The most distinctive feature of this binding site is a tryptophan in a loop of the target, a broad aromatic side chain that a binder can cover. The target resembles an N-acetylmuramoyl-L-alanine amidase, a type of enzyme that cuts bacterial cell-wall peptidoglycan, and the sequence shown may be only one domain of it. The binder is a minibinder of 91 residues, built from helices.

Target sequence: MITITEFPTNPKTSEPFVLKGTATDLENGDELLILVDDQFEVARPRVQDEKWEVTLIFNRGGERSVEVIASDQDKAQITLTLDTGAPEIISRSVWGAKPPKNSLASLPNPKRITIHHTVTDTLLPTATQATEASRMREIQRQHQNNNGWSDIGYHYIIMPSGRIYEGRPNGKKGAHDKFNDGFGVAFDGSFQIAGSKITDAQFNAAVALCTQLCKTIGITDPTTKVPTSVQRVGEPSPQSLPRIIGHRDRINTDCPGMQEGTSVRLEEIRQEVRQRLS
Starting design: MTEEEAVKELEKELKIFLAKALGIKLEDLDNLSENETQQLAYKVAENSIPGKIKQKIYDLLHEFGQDPTPESVKIMKKRIKELYELIKKNQ

Computed backbone of the complex, before any changes:
Amino acid sequence: MITITEFPTNPKTSEPFVLKGTATDLENGDELLILVDDQFEVARPRVQDEKWEVTLIFNRGGERSVEVIASDQDKAQITLTLDTGAPEIISRSVWGAKPPKNSLASLPNPKRITIHHTVTDTLLPTATQATEASRMREIQRQHQNNNGWSDIGYHYIIMPSGRIYEGRPNGKKGAHDKFNDGFGVAFDGSFQIAGSKITDAQFNAAVALCTQLCKTIGITDPTTKVPTSVQRVGEPSPQSLPRIIGHRDRINTDCPGMQEGTSVRLEEIRQEVRQRLS
Amino acid sequence: MTEEEAVKELEKELKIFLAKALGIKLEDLDNLSENETQQLAYKVAENSIPGKIKQKIYDLLHEFGQDPTPESVKIMKKRIKELYELIKKNQ
Repeated sequence: MITITEFPTNPKTSEPFVLKGTATDLENGDELLILVDDQFEVARPRVQDEKWEVTLIFNRGGERSVEVIASDQDKAQITLTLDTGAPEIISRSVWGAKPPKNSLASLPNPKRITIHHTVTDTLLPTATQATEASRMREIQRQHQNNNGWSDIGYHYIIMPSGRIYEGRPNGKKGAHDKFNDGFGVAFDGSFQIAGSKITDAQFNAAVALCTQLCKTIGITDPTTKVPTSVQRVGEPSPQSLPRIIGHRDRINTDCPGMQEGTSVRLEEIRQEVRQRLS
Repeated sequence: MTEEEAVKELEKELKIFLAKALGIKLEDLDNLSENETQQLAYKVAENSIPGKIKQKIYDLLHEFGQDPTPESVKIMKKRIKELYELIKKNQ
């Protein structure tokens, strides 16, 4: 007798989840069939001590049926509603953004994601959303008033808590690198300082956000190197660079942090995003 | 003001700064492209002895030509002129 006893309440695409259940009156080593949407075999878990367990990853969202089959007469079914796996992004209206001071130029074909830091006094990972919203308004104020820019220069800011804030609207050209041919994603904090590192929450949020952005613009492997314009002293342009890069890869700067971006775990982000897209 | 007009104005101001900082004629810079002009500015920054001045040149170049509006162009031109006065004081 097959039953399903454990399943996720809010599963997301491209994230593993576990199903568990019972297999009463079945023998150890008996093979079960996992069938998705009535036609796709995805796994064959084995019974152990009248129980079964399977880890699944789905890349398509929406309603998915999962059937666990021992025989034509012994099976169980559940319907899961998978979220696209997009991270929650706190909108401009929620943090109290001012409107852009001028029309923003379009960015119809973003080529990459460029990682930055904001060079602020790093908030605690326990900072409240109200404190973070005030930080967002201050960053926008500096960009609008001190630089005379139309709007905050980054598309997204990731706070030490792991919360992700919308900056300059998606689809608009940023003011975050020399070329502004991609999304600007900034960690809030100062990661050029010795011993400074992003929080695990910032890392996980960056992976989720960058995975979603890659899907949106059709990057299937962010580690693949492509011709990329640079303006670094004494270096030729273009250079062959991955599609998730640090600001320092394109110009002379410490941004997004020390040791070629290891304080922001840049290579780890790139590799984890690659894994989630595969 | 168009983005093209803004870049042209800022490039002119940057060339004036470079001619003064390097002690050369402005005419010697007439044929530099935008990229060549900015590369020369990076070299001036690399050779600036007070680290504070070097950092100010880097900050200027990182933000150079970003979000070009009449306001941002005016602010950047002022920053270029103030930077030259700072360098002059330290000569």

The tryptophan is the target's Trp149. In the starting design, three binder residues pack on it: Glu63 on helix 4, and Gln66 and Asp67 in the loop that follows. Asp67 also forms a salt bridge with the target's Arg168. Helix 3 covers a second patch around the target's Gln231, Val233 and Asn252, while helix 5 runs past Gly148 and Asn147. Every structure and binding effect described here is a computed estimate, and only experiments could confirm it.

Mutant 1: T69N

Problem: Binder residue Thr69 sits in the loop before helix 5 and packs on the target's Asn102. Report the expected binding outcome of T69N relative to the working design, which is the starting design here.

Solution: Binding is predicted to improve, so T69N is kept. The Asn69 side chain now hydrogen-bonds to the backbone of the target's Gly148. A likely reason is that this polar contact is worth more than the light packing it replaces.

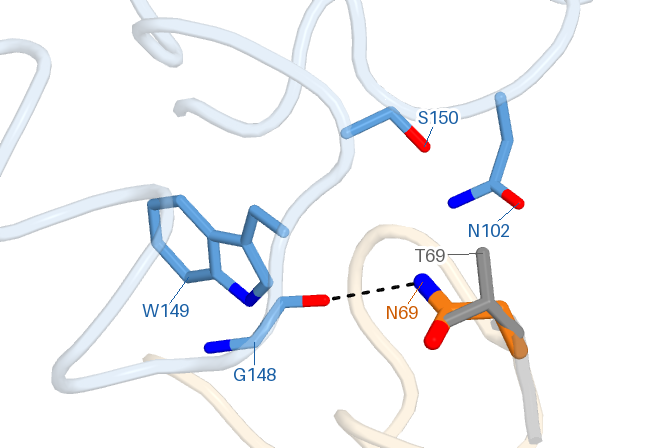
Close-up of T69N, with the old side chain gray, the new one orange and the target's residues, including Asn102 and Gly148, blue. Only one of the repeated predictions is pictured each time, with dashes for its possible hydrogen bonds; the text follows the consensus of the predictions, so the two can differ.

Mutant 2: N35D

Problem: Asn35, on helix 3 of the binder, hydrogen-bonds to the target's Gln231. Where does the N35D mutant stand relative to the working design in binding the target?

Solution: It is predicted to be level with the working design, which stays as it was. Asp35 makes only marginal contact with Gln231. The lost hydrogen bond carries no visible penalty, perhaps because it contributed little in this background.

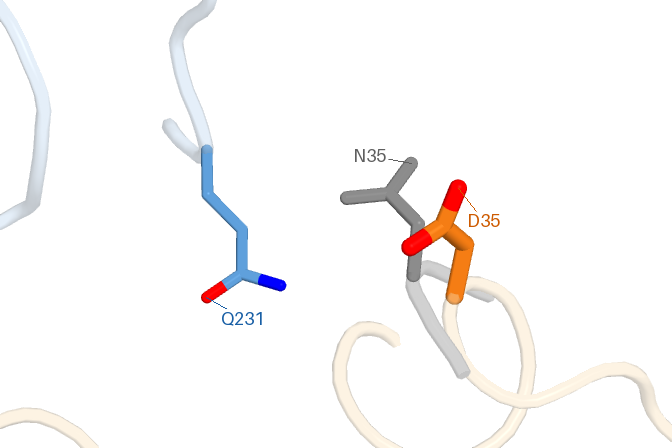
Close-up of N35D beside the target's Gln231.

Mutant 3: E46Y with E63I

Problem: Glu46, on helix 3, packs on the target's Val233, and Glu63, on helix 4, packs on Trp149. Would E46Y and E63I together be a gain or a loss for binding?

Solution: A loss, by prediction, and neither mutation is kept. Tyr46 holds no steady contact with the target, while Ile63 still packs on Trp149. Further along, the binder's Arg79 gains hydrogen bonds to Asn147 and to the backbone of Asn146, but Ile75 loses its packing on both residues. The lost packing may outweigh the new polar contacts, though the pair cannot be separated.

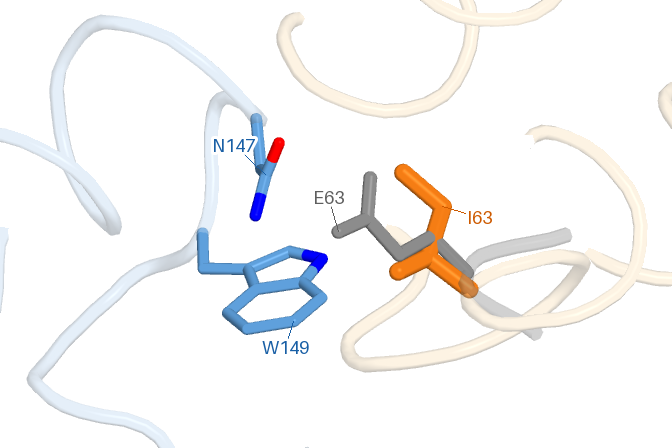
Close-up of E63I, with the target's Asn147 and Trp149.

Mutant 4: Q39L with E63R

Problem: Gln39, on helix 3, only grazes the target's Gln231, Arg232, Gly234 and Glu235. Glu63 packs on Trp149. Does the combination of Q39L and E63R leave the binder binding better or worse than the working design?

Solution: Better, according to the prediction, and both mutations are carried forward. Leu39 packs on Gln231 and Val233, and Arg63 keeps the packing on Trp149. Elsewhere, Glu3 regains its salt bridge with the target's Lys173, and Arg79 hydrogen-bonds to Asn147 and the backbone of Asn146. Leucine's greasy side chain plausibly suits Val233, but the gain belongs to the pair and cannot be assigned to either mutation.

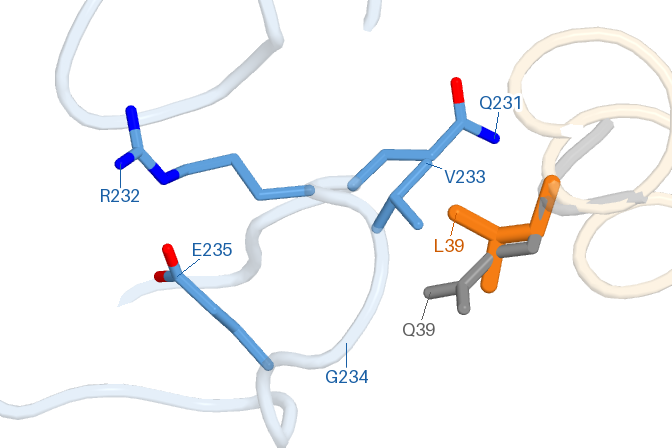
Close-up of Q39L, with target residues including Gln231, Arg232 and Val233.

Mutant 5: Q66K

Problem: Gln66 lies in the loop after helix 4. It packs on the target's Trp149 and Ala175, and its side chain hydrogen-bonds to Asn180 and to the backbone of Asp177. Suppose someone swaps in Q66K. Is that an upgrade for binding?

Solution: No, a downgrade is predicted, and Gln66 stays. Lys66 packs on Trp149, Ala175, His176 and Asp177 and hydrogen-bonds to the backbone of His176, but both of glutamine's side-chain hydrogen bonds are gone. Their loss probably costs more than the added packing returns.

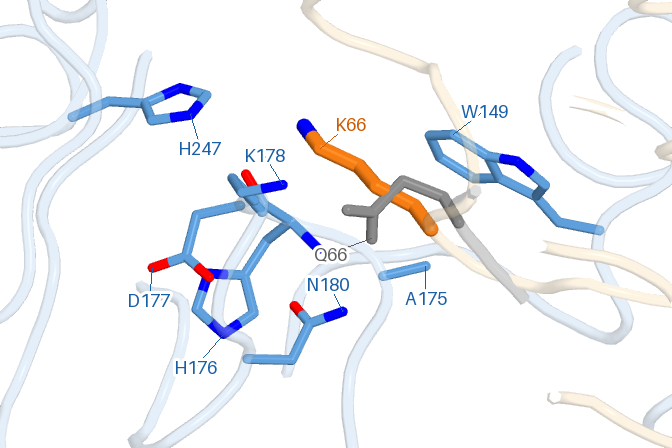
Close-up of Q66K, with target residues including Trp149, His176, Asp177 and Asn180.

Mutant 6: N35D in the current background

Problem: The working design now carries Leu39, Arg63 and Asn69, and its Asn35 hydrogen-bonds to the target's Gln231. Report the expected binding outcome of N35D relative to this design.

Solution: Binding is likely improved, by prediction, and N35D is now kept. Asp35 holds the hydrogen bond to Gln231. Leu39 adds packing on Arg232, while Tyr42 gives up packing on Gln231. These small shifts do not clearly explain the gain. Since the same mutation was level earlier, its value appears to depend on the background.

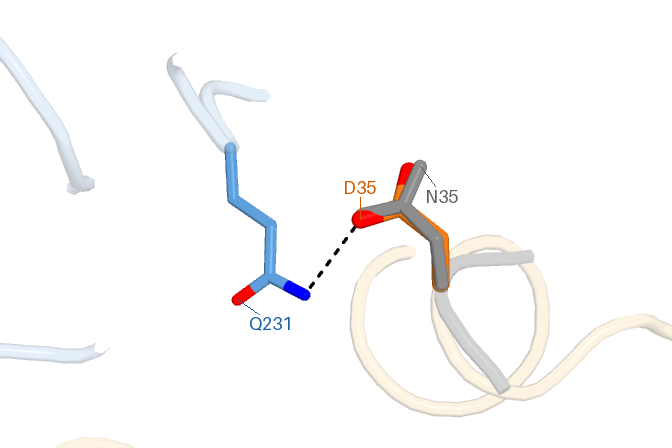
Close-up of N35D in the later background, with the target's Gln231.

Mutant 7: R63F

Problem: Arg63, on helix 4, packs on the target's Trp149. Where does the R63F mutant stand relative to the working design?

Solution: Behind it, the prediction says, so Arg63 remains. Phe63 packs on both Trp149 and His176, so lost contact is not the explanation. The missing positive charge may be what hurts.

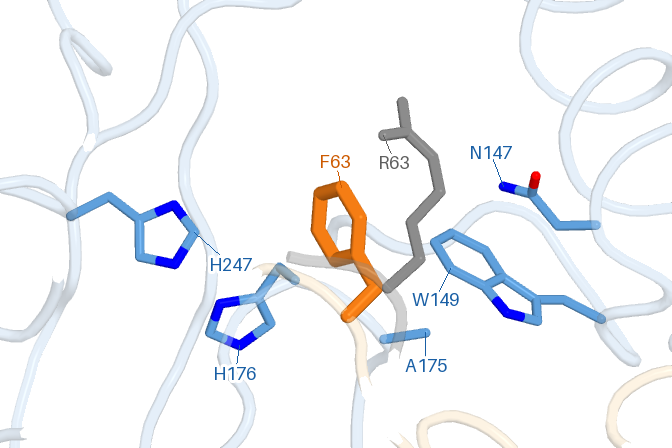
Close-up of R63F, with target residues including Trp149 and His176.

Mutant 8: S72E

Problem: Ser72, on helix 5, packs on the target's Gly148. Would S72E be a gain or a loss for binding?

Solution: A loss, and a large one, is predicted. Ser72 is retained. The mutant gives no reliable bound structure, so there are no new contacts to read. Glutamate is much larger than serine, and there may be little room for it beside Gly148.

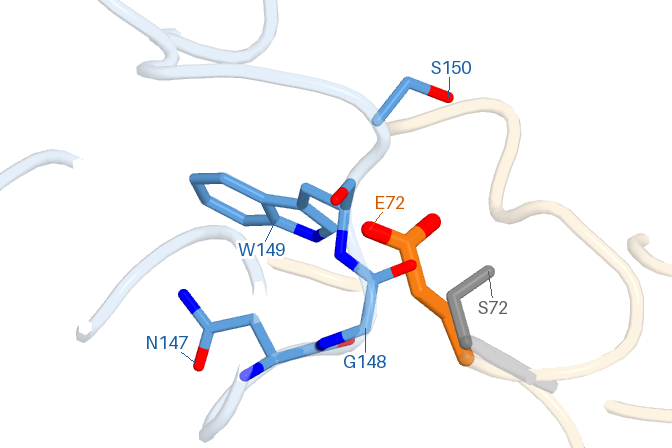
Close-up of S72E, laid onto the earlier design's pose, with target residues including Gly148 and Trp149.

Mutant 9: L39W with Y42L

Problem: On helix 3, Leu39 packs on the target's Gln231, Arg232 and Val233, and Tyr42 packs on Val233 and Asn252. Does making L39W and Y42L together leave binding better or worse?

Solution: Much worse, by prediction, and both original residues stay. No dependable pose emerges for either new side chain. Tryptophan may be too bulky at 39, or leucine may miss the tyrosine ring at 42; the pair cannot say which.

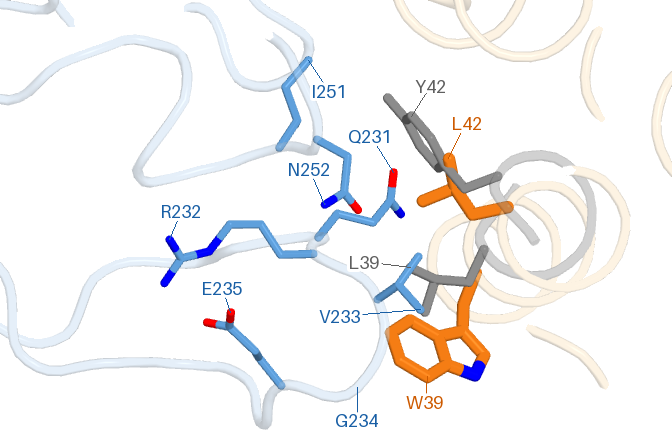
Close-up of L39W and Y42L, with target residues including Gln231, Val233 and Asn252.

Mutant 10: K43N with N69M

Problem: Lys43, on helix 3, packs on the target's Val233. Asn69, in the loop, hydrogen-bonds to the backbone of Gly148. Suppose someone swaps in K43N and N69M. Is that an upgrade?

Solution: No, it is predicted to be a severe downgrade, and the working design is unchanged. Asn43 has little left of the contact with Val233. Met69 packs on Asn102 and Ser150 but loses the hydrogen bond to Gly148, which its side chain cannot replace. Tyr42 gains packing on Gln231. Either mutation, or both, could be responsible.

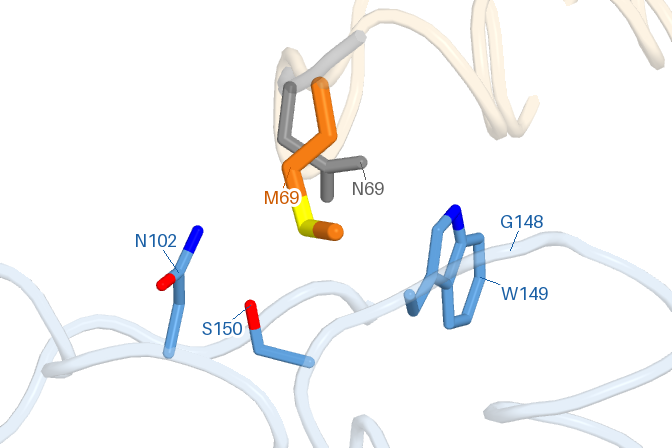
Close-up of N69M, with the target's Asn102, Gly148, Trp149 and Ser150.

Mutant 11: K43I

Problem: Here position 43 changes alone. Lys43 packs on the target's Val233, and isoleucine is greasy like valine. Report the expected binding outcome of K43I relative to the working design.

Solution: Binding is likely impaired, with a large predicted drop, so Lys43 stays. The model offers no trustworthy pose, hence no contacts to explain the result. Lysine's length and charge may both matter, since isoleucine lacks them.

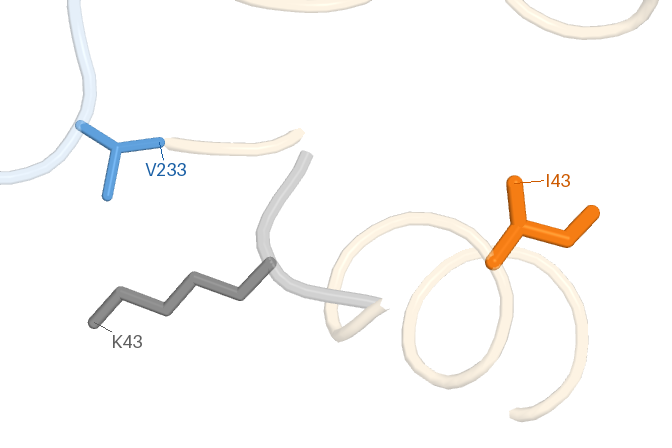
Close-up of K43I, laid onto the earlier design's pose, with the target's Val233.

Mutant 12: S72Q

Problem: Ser72 packs on the target's Gly148. Glutamine is close to glutamate in size but carries no charge. Where does the S72Q mutant stand relative to the working design?

Solution: Far behind it, by prediction, and serine is kept. Gln72 packs on Gly148 and Trp149, Arg63 adds packing on Asn147, and Gln66 adds packing on Asp177, while Glu71 loses its packing on Gly148. As a neutral side chain also fails here, size is a likelier culprit than charge.

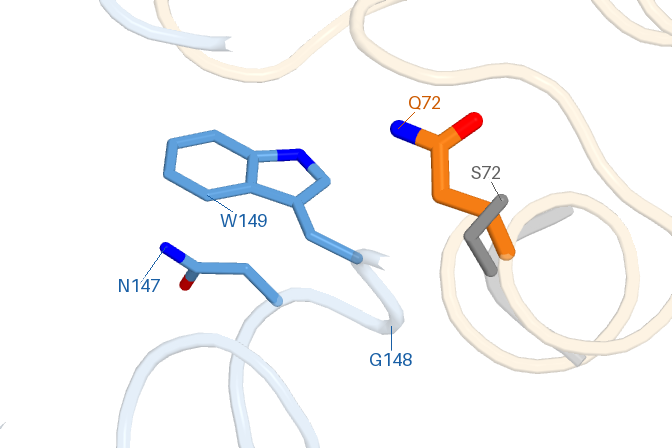
Close-up of S72Q, with the target's Asn147, Gly148 and Trp149.

Mutant 13: R63Q with N69D

Problem: Arg63 packs on the target's Trp149, and Asn69 hydrogen-bonds to the backbone of Gly148. Would R63Q and N69D together be a gain or a loss?

Solution: A large loss is predicted, and neither mutation is adopted. Neither new residue has a pose worth interpreting. The pair removes a positive charge and adds a negative one, which may be unfavorable here, but the two effects cannot be told apart.

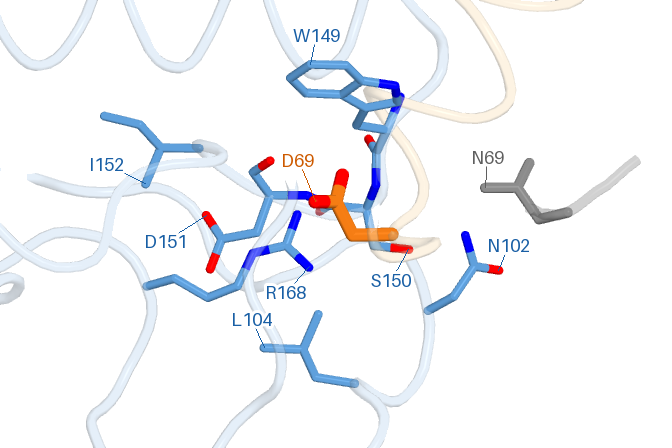
Close-up of N69D, laid onto the earlier design's pose, with target residues including Asn102, Trp149 and Arg168.

Mutant 14: Q66I

Problem: Gln66 packs on the target's Trp149 and Ala175 and hydrogen-bonds to Asn180 and to the backbone of Asp177. Does Q66I leave the binder binding better or worse?

Solution: Far worse, the prediction says, and glutamine holds its place. No confident structure is available to show what Ile66 touches. Its side chain cannot form hydrogen bonds, which probably leaves the polar groups around it unsatisfied.

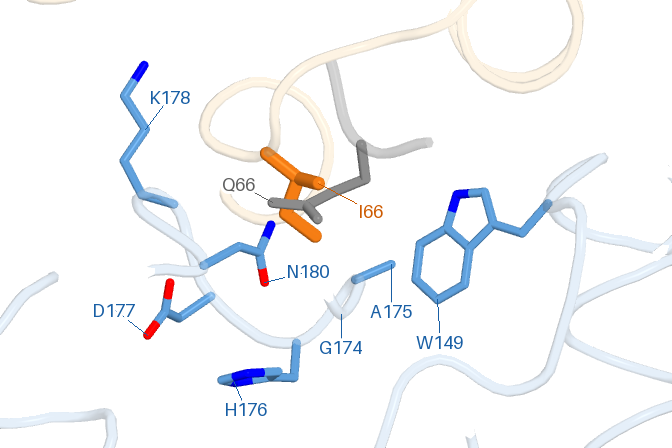
Close-up of Q66I, laid onto the earlier design's pose, with target residues including Trp149, Ala175, Asp177 and Asn180.

The best design overall

The best design is the one produced by mutant 6. It carries T69N, Q39L, E63R and N35D, and is predicted to bind far better than the starting design.

Final design: MTEEEAVKELEKELKIFLAKALGIKLEDLDNLSEDETQLLAYKVAENSIPGKIKQKIYDLLHRFGQDPNPESVKIMKKRIKELYELIKKNQ

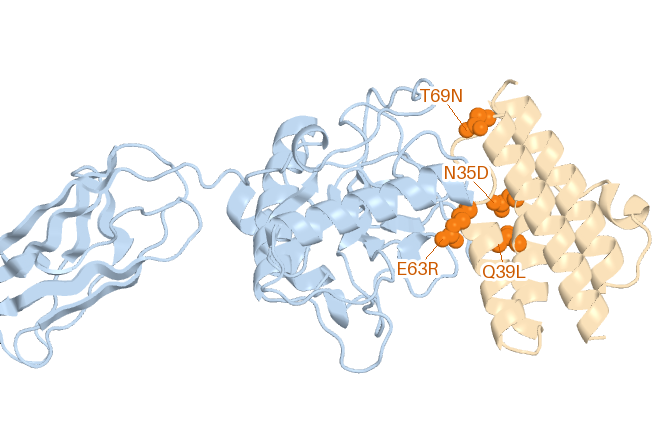
The whole final complex, with the target pale blue, the binder pale orange and the side chains that differ from the start shown as orange spheres.

What this target wants from a binder

Around the target's Trp149, the predictions favor glutamine at binder position 66, where packing comes with two side-chain hydrogen bonds; both lysine and isoleucine do worse. At 63 they favor arginine, although its gain came alongside Q39L. Phenylalanine there is worse despite good packing.

Beside Gly148, position 72 should stay small, since both larger side chains cost heavily. Position 69 favors asparagine, which reaches the Gly148 backbone. Methionine and aspartate appear only in failed pairs, so the case against them is weaker.

Along helix 3, keep Lys43 near Val233; swapping it for isoleucine alone is costly. Leucine at 39 and tyrosine at 42 look sound, but were tested only in pairs. Aspartate at 35 helps in the later background, not the earlier one.

Above all, avoid trading a well-placed polar or charged side chain for a greasy one just to gain packing, and avoid bulk beside Gly148.